# Side-chain replacements in an antibody Fv modelled against a mycobacterial monooxygenase family protein

The target is an antibiotic biosynthesis monooxygenase family protein from Mycobacterium kansasii, with the sequence: MATLHIEHQISDIDTWLQAFSTFAPARKQAGVSETHVWQPDDDPHYVVIHLRFPTASAVSDFRTFLREHVWSTPEASPALVGTPTALVLNEVGHDSTT

The starting binder is an antibody Fv with these heavy and light variable domains: VH: QVQLVQSGAEVKKPGSSVKVSCKASGGIPINLTISWVRQAPGQGLEWMGWIILKYQVINYAQKFQGRVIITADESSNTAYMELNSLKSEDTAVYYCAKQDKELVDPENYRYVFFLDIWGQGTMVTVSS VL: DIVLTQTPLSLPVSLGDQASISCRSSQSVQYSDGSSYVHWYLQKPGQSPKLLIYKTSSRASGVPDRFSGSGSGTDFTLKISRVEAEDLGVYFCSQVDNSVNYTFGAGTKLELK

Here is the predicted structure of the unmutated complex.
Amino acid sequence: MATLHIEHQISDIDTWLQAFSTFAPARKQAGVSETHVWQPDDDPHYVVIHLRFPTASAVSDFRTFLREHVWSTPEASPALVGTPTALVLNEVGHDSTT
Amino acid sequence: QVQLVQSGAEVKKPGSSVKVSCKASGGIPINLTISWVRQAPGQGLEWMGWIILKYQVINYAQKFQGRVIITADESSNTAYMELNSLKSEDTAVYYCAKQDKELVDPENYRYVFFLDIWGQGTMVTVSS
Amino acid sequence: DIVLTQTPLSLPVSLGDQASISCRSSQSVQYSDGSSYVHWYLQKPGQSPKLLIYKTSSRASGVPDRFSGSGSGTDFTLKISRVEAEDLGVYFCSQVDNSVNYTFGAGTKLELK
């Protein structure tokens, strides 16, 4: 199991959520098993997203898809402000509970 | 290298539908994207839409919205284009073509896109 | 919607001539550095189109250096320094908009006089 961590600024949460929902079928095709979307308590123009995948390669492939076809395309990402941070996360800590 | 092989020529009556296949083989890229482009006899090229096979993300040309259905089977690296309610002016060679890209603005993830590999074309003739 | 206007539509040449084909876009599709790009395809008689030039000036694999592309903004040019028989066919320019919609010019037929 591996996680894609995404965070970035947004112009409007309702516009962002609508655009995000458009790609739900693509997330299913990618094998995403859990989707979590948060905002910082004090910043309504920022989102943090975690997507859980079966493998690290599935995470990397989906991040490439987002960069090439979603974030690069203003019509597909109408609420995006700035450049997303997108990290492929693997658990590496022995001192964390598993 | 990637190769695209299309299904054979078709003769159709007005009002019917046609479904053309395009199978990719060889060095299949991550996120294979196939465009459909048609060419009426003696005419130029007309883009119809594209599909990203792995994620089933589709973009249709506005002119064909509602008449064309683009689908794919990722497991066989095959894309399909179905054109409905055929008219005589739909007589054309239908090409599939693979999208390629080059990053030109890494700060904003901006790419140029172009069609680097083309299938052999499928002649579709619509006549009574 | 982008409209690409190619000139001329027909270009009669003798072998060995220099040839020049213009592509003008109805609007500039600019990147952050102000750059704009066009791509060129060649369709030889009885064949599928093939990529010739991408990103305005980059030759595709196997394309001879007698082909060169240039331009910026809305004005782009394809040049052939010395036309050979294998260069005959129809040349199409193409541009992709911000929604990744493809547009093609009407084509320029390079043919013998």

The site is largely helical, comprising target Phe23 to Ala30 and Asp61 to Glu75, along with a loop bearing Thr83 and Pro84. Binder residues are labelled heavy or light and numbered sequentially along each chain, not by an antibody convention. All structures and outcomes described here are computed predictions, and none is a measurement.

## 1. Heavy Lys101 to Glu

With heavy Lys101 changed to Glu, affinity is predicted to sink far below that of the starting design. The lysine, in CDR-H3, lies against target Glu68 and forms a salt bridge with it. The mutant yields no reliable model of the complex, so its contacts are unknown. Repulsion between neighbouring carboxylates is a likely cause, and the lysine stays.

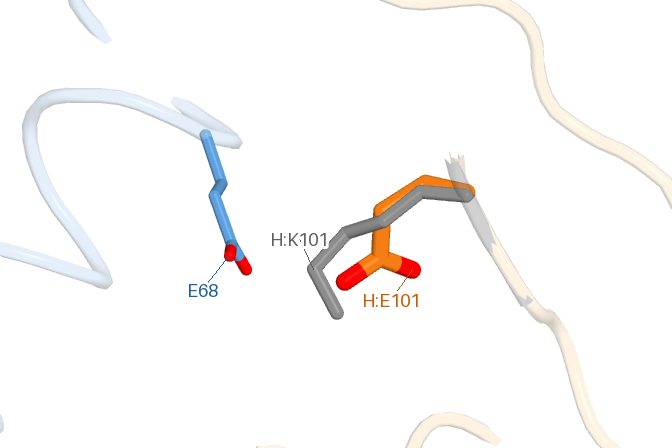
Heavy Lys101 to Glu beside target Glu68, with the mutant laid onto the earlier design's pose and the old side chain gray, the new one orange and the target blue. These views use one predicted model apiece and draw its polar contacts as dashes; some don't hold up in repeat predictions, and the text doesn't count them.

## 2. Heavy Phe113 to Arg

Changing heavy Phe113 to Arg gives a higher predicted affinity than that of the starting design. This CDR-H3 phenylalanine only grazes target Glu68 and His69, whereas the arginine hydrogen-bonds to Ser72 and the backbone of Glu68. Heavy Tyr109 also gains a hydrogen bond to target Arg67. A long hydrogen-bond donor appears to suit this polar patch better than a nonpolar ring, and the mutant becomes the best design so far.

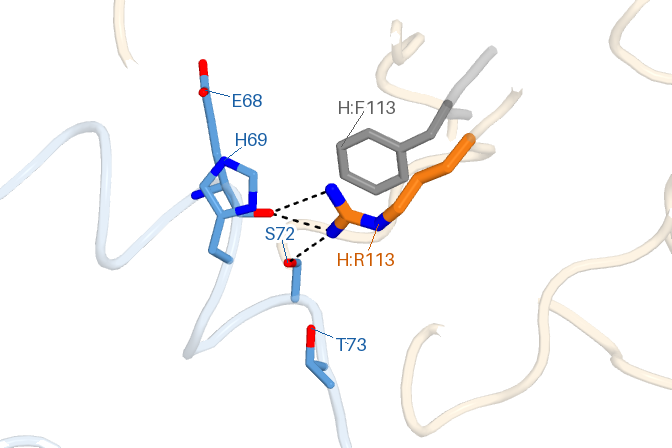
Heavy Phe113 to Arg, with target Glu68, His69, Ser72 and Thr73.

## 3. Heavy Thr33 to Ile and heavy Tyr111 to Glu

After heavy Thr33 to Ile and heavy Tyr111 to Glu, modelled binding is far worse than that of the best design so far. Thr33, in CDR-H1, just brushes target His69, while Tyr111, in CDR-H3, rests against Glu68 and Ser72. The mutant cannot be placed on the target with confidence. An acid near Glu68 is again a suspect, but the two effects cannot be separated, and neither replacement is kept.

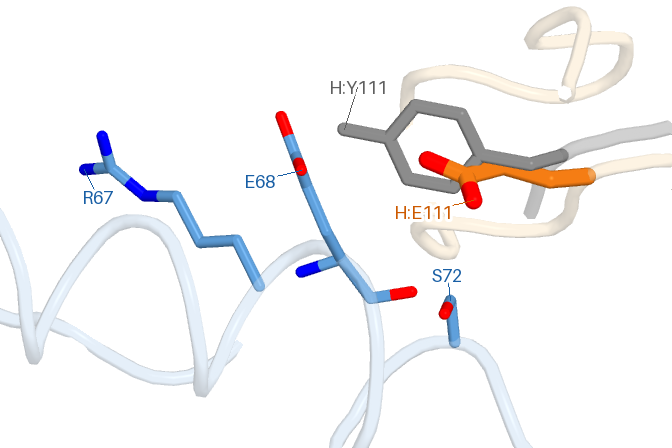
Heavy Tyr111 to Glu, with target Arg67, Glu68 and Ser72.

## 4. Heavy Tyr55 to Val

With heavy Tyr55 changed to Val, the binder is expected to hold the target far less firmly. The tyrosine extends from CDR-H2 to target Ala26, Ala30, Phe62 and Phe65, a hydrophobic surface shared between two helices. No dependable binding geometry emerges for the mutant. Valine is nonpolar but probably too short to fill the space the ring occupies, and Tyr55 remains.

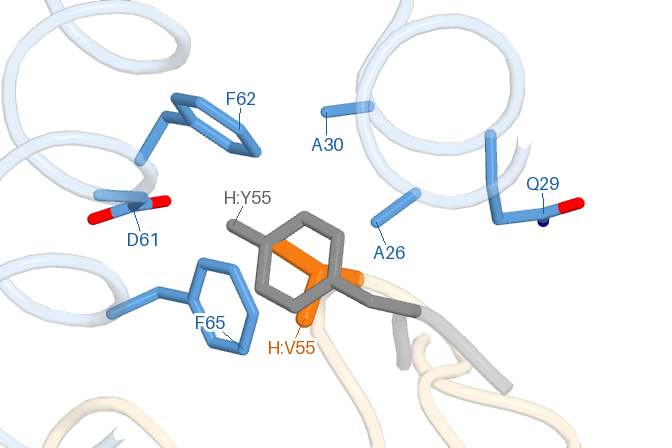
Heavy Tyr55 to Val, with target Ala26, Gln29, Ala30, Asp61, Phe62 and Phe65.

## 5. Light Asn98 to Ile

The light Asn98 to Ile mutant has a predicted affinity roughly level with the best design so far. Both residues touch target Pro74 from CDR-L3, but a backbone-to-backbone hydrogen bond with Glu75 disappears. Light Ser99 trades its packing against Glu75 for a hydrogen bond, which may compensate. Light Val100 loses target Thr73, and heavy Tyr109 loses its bond to Arg67. The replacement is not adopted.

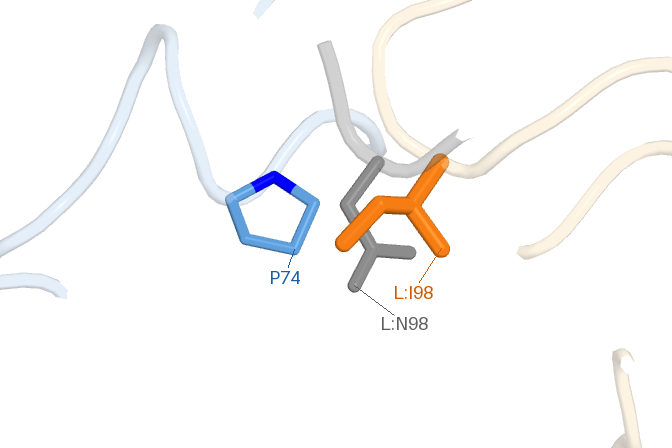
Light Asn98 to Ile, with target Pro74.

## 6. Heavy Asn31 to Trp and heavy Val57 to Trp

Replacing heavy Asn31 and heavy Val57 with Trp leaves computed affinity similar to that of the best design so far. In CDR-H1, Asn31 touches target Phe65, and Trp31 extends this to Asp61, Thr64 and His69. In CDR-H2, Val57 meets Phe23 and Phe65, and Trp57 adds His69, Val70 and Ala76.

Heavy Lys54 and Lys101 gain packing, but heavy Ile52 loses target Phe65 and heavy Tyr109 loses its bond to Arg67. The large rings may partly displace existing interactions, so a wider footprint need not be a better one. Neither is kept.

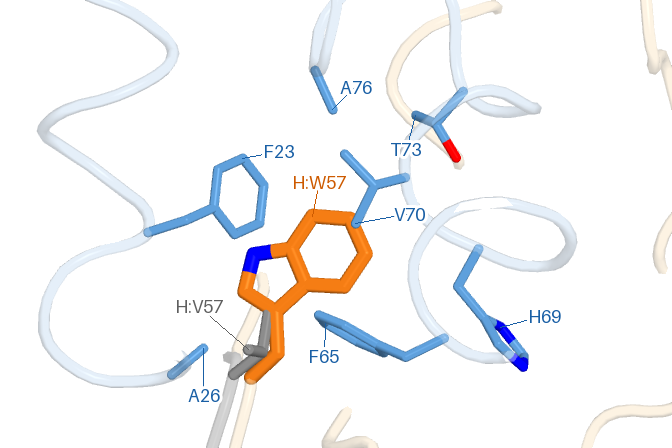
Heavy Val57 to Trp, with target Phe23, Ala26, Phe65, His69, Val70, Thr73 and Ala76.

## 7. Heavy Tyr111 to Phe

Predicted binding after heavy Tyr111 to Phe is on par with that of the best design so far. Phenylalanine lies against target Glu68 and Ser72 just as tyrosine does, which suggests that the hydroxyl contributes little. The design retains Tyr111.

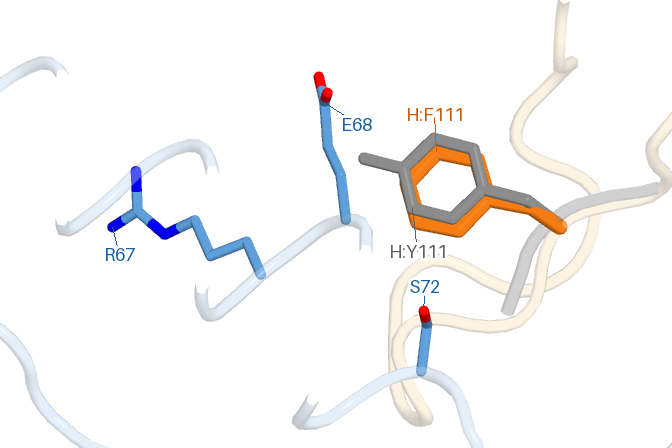
Heavy Tyr111 to Phe, with target Arg67, Glu68 and Ser72.

## 8. Heavy Ile52 to Tyr

With heavy Ile52 changed to Tyr, the modelled binder holds the target about as firmly as before. Either side chain covers target Phe65 and His69 from CDR-H2. Among the other heavy residues, Asn31 gives up Phe65 for a hydrogen bond to Glu68, Lys54 settles against Asp61, Tyr55 bonds to the Phe62 backbone, and Tyr109 loses its bond to Arg67. These shifts seem to balance, and Ile52 stays.

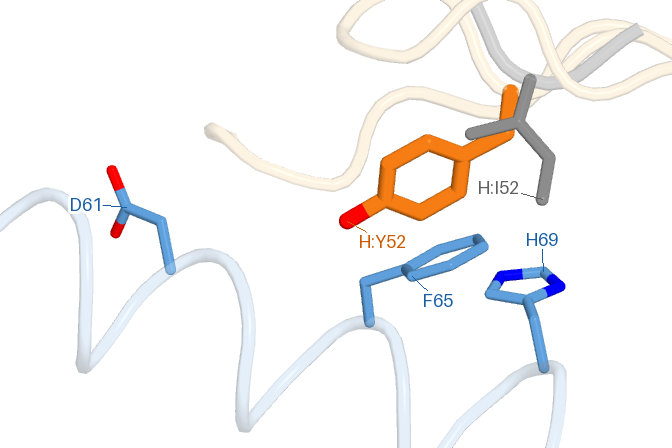
Heavy Ile52 to Tyr, with target Asp61, Phe65 and His69.

## 9. Heavy Asn31 to Leu and light Ser99 to Ala

With heavy Asn31 to Leu and light Ser99 to Ala, predicted affinity rises far above the best design so far. Leu31 keeps the contact with target Phe65 and adds Thr64, while Ala99, in CDR-L3, touches Glu75 as the serine does. Heavy Lys54 gains packing with target Asp61, heavy Tyr55 a hydrogen bond to the Phe62 backbone, and heavy Arg110 a contact with Pro74.

Leucine is a plausible partner for an aromatic ring and a threonine methyl group, but neither replacement is tested alone, so the credit belongs to the pair. Both are carried forward.

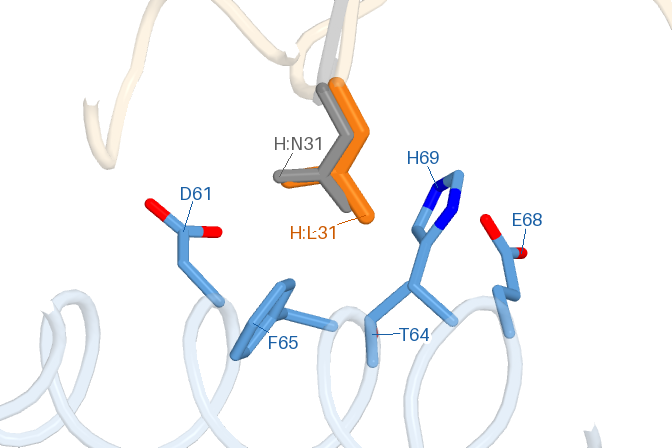
Heavy Asn31 to Leu, with target Asp61, Thr64, Phe65, Glu68 and His69.

## 10. Heavy Leu31 to Tyr and heavy Arg113 to His

Combining heavy Leu31 to Tyr with heavy Arg113 to His gives a much lower computed affinity than the best design so far. Tyr31 retains target Thr64 and Phe65, adds His69 and bonds to the Asp61 backbone. His113, however, makes no stable contact, so the arginine's bonds to Glu68 and Ser72 vanish. Heavy Ile52 also loses target Phe65, and heavy Glu107 and Tyr109 lose Thr83.

Histidine may be too short to stand in for arginine, although crowding by Tyr31 could also contribute. Both replacements are discarded.

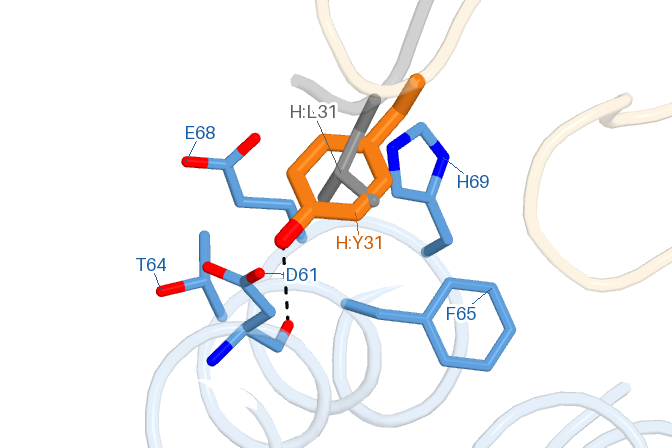
Heavy Leu31 to Tyr, with target Asp61, Thr64, Phe65, Glu68 and His69.

## 11. Light Tyr31 to Arg

After light Tyr31 to Arg, expected binding is comparable to that of the best design so far. Neither side chain at this CDR-L1 position engages the target consistently. Heavy Arg110 loses its contact with target Pro74 at no evident cost, and the replacement is not kept.

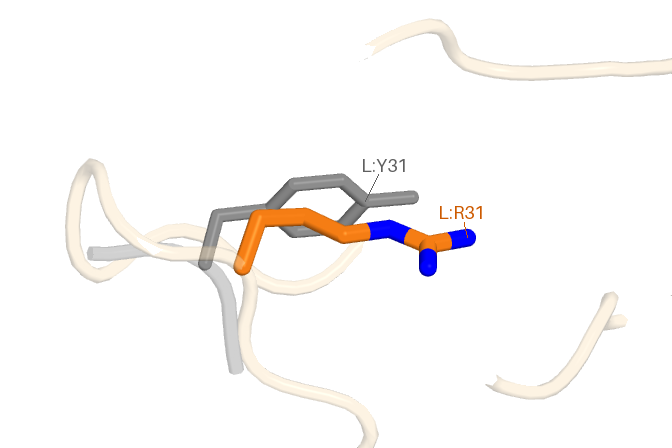
Light Tyr31 to Arg, with no target residue near enough to be drawn.

## 12. Light Gln30 to Val

With light Gln30 changed to Val, the binder is predicted to hold the target about as firmly. This CDR-L1 position also has no lasting target contact before or after, which probably explains its indifference to polarity. Gln30 remains.

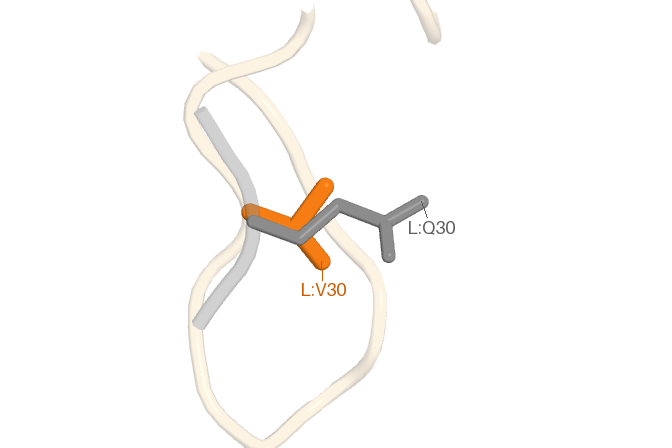
Light Gln30 to Val, with no target residue within drawing range.

## 13. Heavy Lys101 to Leu

The heavy Lys101 to Leu mutant stays about level with the best design so far in predicted affinity. Leucine still lies against target Glu68 but cannot form the salt bridge. Heavy Gln56 loses target Gln29, and heavy Arg110 loses Pro74. The salt bridge thus appears dispensable in this design, suggesting that Glu101 fares poorly mainly because it adds a negative charge. Lys101 is retained.

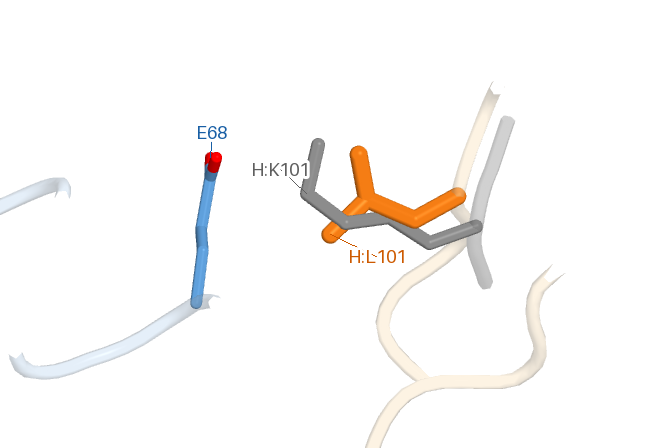
Heavy Lys101 to Leu, with target Glu68.

## 14. Heavy Tyr55 to Thr

Changing heavy Tyr55 to Thr gives a far lower predicted affinity than the best design so far. By now the tyrosine both covers target Ala26, Ala30, Phe62 and Phe65 and bonds to the Phe62 backbone. As with valine, no trustworthy complex is obtained. Since short side chains fare badly with or without a hydroxyl, the ring's size and reach probably matter, and Tyr55 stays.

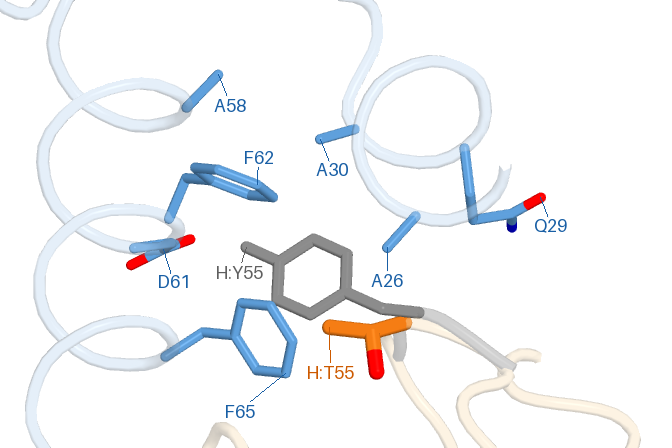
Heavy Tyr55 to Thr, laid onto the earlier design's pose, with target Ala26, Gln29, Ala30, Ala58, Asp61, Phe62 and Phe65.

## 15. Light Asn98 to His

Modelled binding after light Asn98 to His is worse than that of the best design so far. Histidine keeps target Pro74 but loses the backbone hydrogen bond with Glu75. Light Val100 also parts from target Thr73, and heavy Arg110 from Pro74. Because the lost bond joins main-chain atoms, the side chain presumably acts by altering how the loop sits. The replacement is rejected.

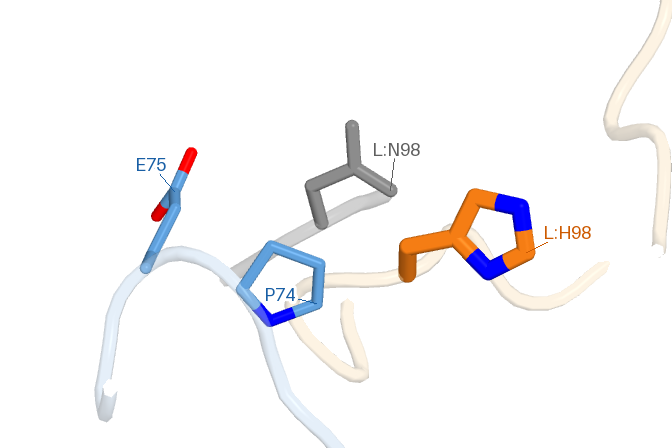
Light Asn98 to His, with target Pro74 and Glu75.

## 16. Light Asn98 to Ile, with light Ala99

With light Asn98 changed to Ile in the current design, the binder is expected to hold the target less firmly. Again the contact with target Pro74 survives and the backbone bond with Glu75 does not, while heavy Arg110 loses Pro74. The same replacement is neutral in mutant 5, where light Ser99 forms its own hydrogen bond to Glu75. Ala99 has no hydroxyl to do so, which may explain the difference, though heavy position 31 also differs. Asn98 is kept.

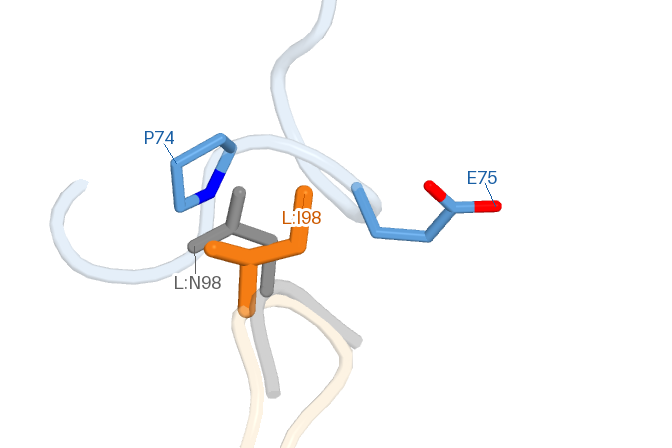
Light Asn98 to Ile, with target Pro74 and Glu75.

## 17. Heavy Tyr111 to Arg

The heavy Tyr111 to Arg mutant rises above the best design so far in predicted affinity. Arginine stays against target Glu68, gives up Ser72 and hydrogen-bonds to the Arg67 backbone. Among the other heavy residues, Leu31 gains Glu68, Trp50 gains His69 and Tyr55 bonds to the Asp61 backbone, while Gln56 loses Gln29 and Tyr109 loses Thr83.

Given that phenylalanine changes little here, the benefit plausibly comes from the new hydrogen bond and a positive charge near Glu68, although no salt bridge is seen. The replacement is adopted.

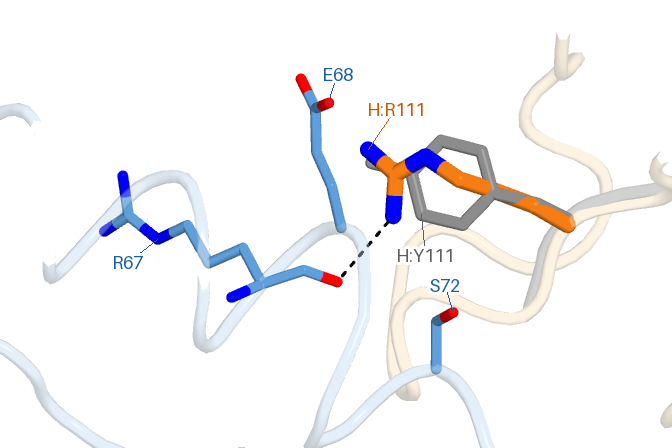
Heavy Tyr111 to Arg, with target Arg67, Glu68 and Ser72.

## The final design and what the target favors

Mutant 17 is the best design overall, with a confidently modelled interface and predicted binding far better than at the start. It carries heavy Leu31, Arg111 and Arg113 together with light Ala99.

Its sequence is: VH: QVQLVQSGAEVKKPGSSVKVSCKASGGIPILLTISWVRQAPGQGLEWMGWIILKYQVINYAQKFQGRVIITADESSNTAYMELNSLKSEDTAVYYCAKQDKELVDPENYRRVRFLDIWGQGTMVTVSS VL: DIVLTQTPLSLPVSLGDQASISCRSSQSVQYSDGSSYVHWYLQKPGQSPKLLIYKTSSRASGVPDRFSGSGSGTDFTLKISRVEAEDLGVYFCSQVDNAVNYTFGAGTKLELK

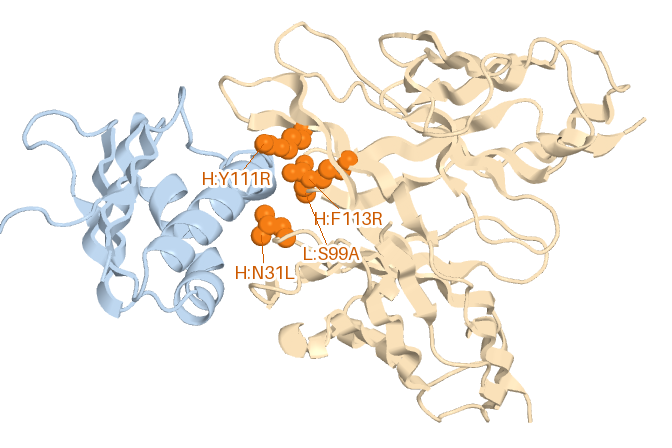
The final complex, with the target pale blue, the binder pale orange and the side chains that differ from the start as orange spheres.

At the hydrophobic surface around target Phe62 and Phe65, the predictions favor a large ring at heavy 55, where tyrosine also reaches the target backbone and short side chains fare badly. Beside it they favor leucine at heavy 31, supported only in combination with light Ala99. Extra aromatic bulk at heavy 52, or at heavy 31 and 57 together, brings no predicted gain.

Around target Arg67, Glu68 and Ser72, they favor arginines at heavy 111 and 113, long donors able to reach backbone carbonyls. Heavy 101 accepts lysine or leucine, but an acid should be avoided there, and possibly at heavy 111. At target Pro74 and Glu75, the predictions favor light Asn98, which preserves the backbone hydrogen bond, while the replacements tried at light 30 and 31 offer nothing.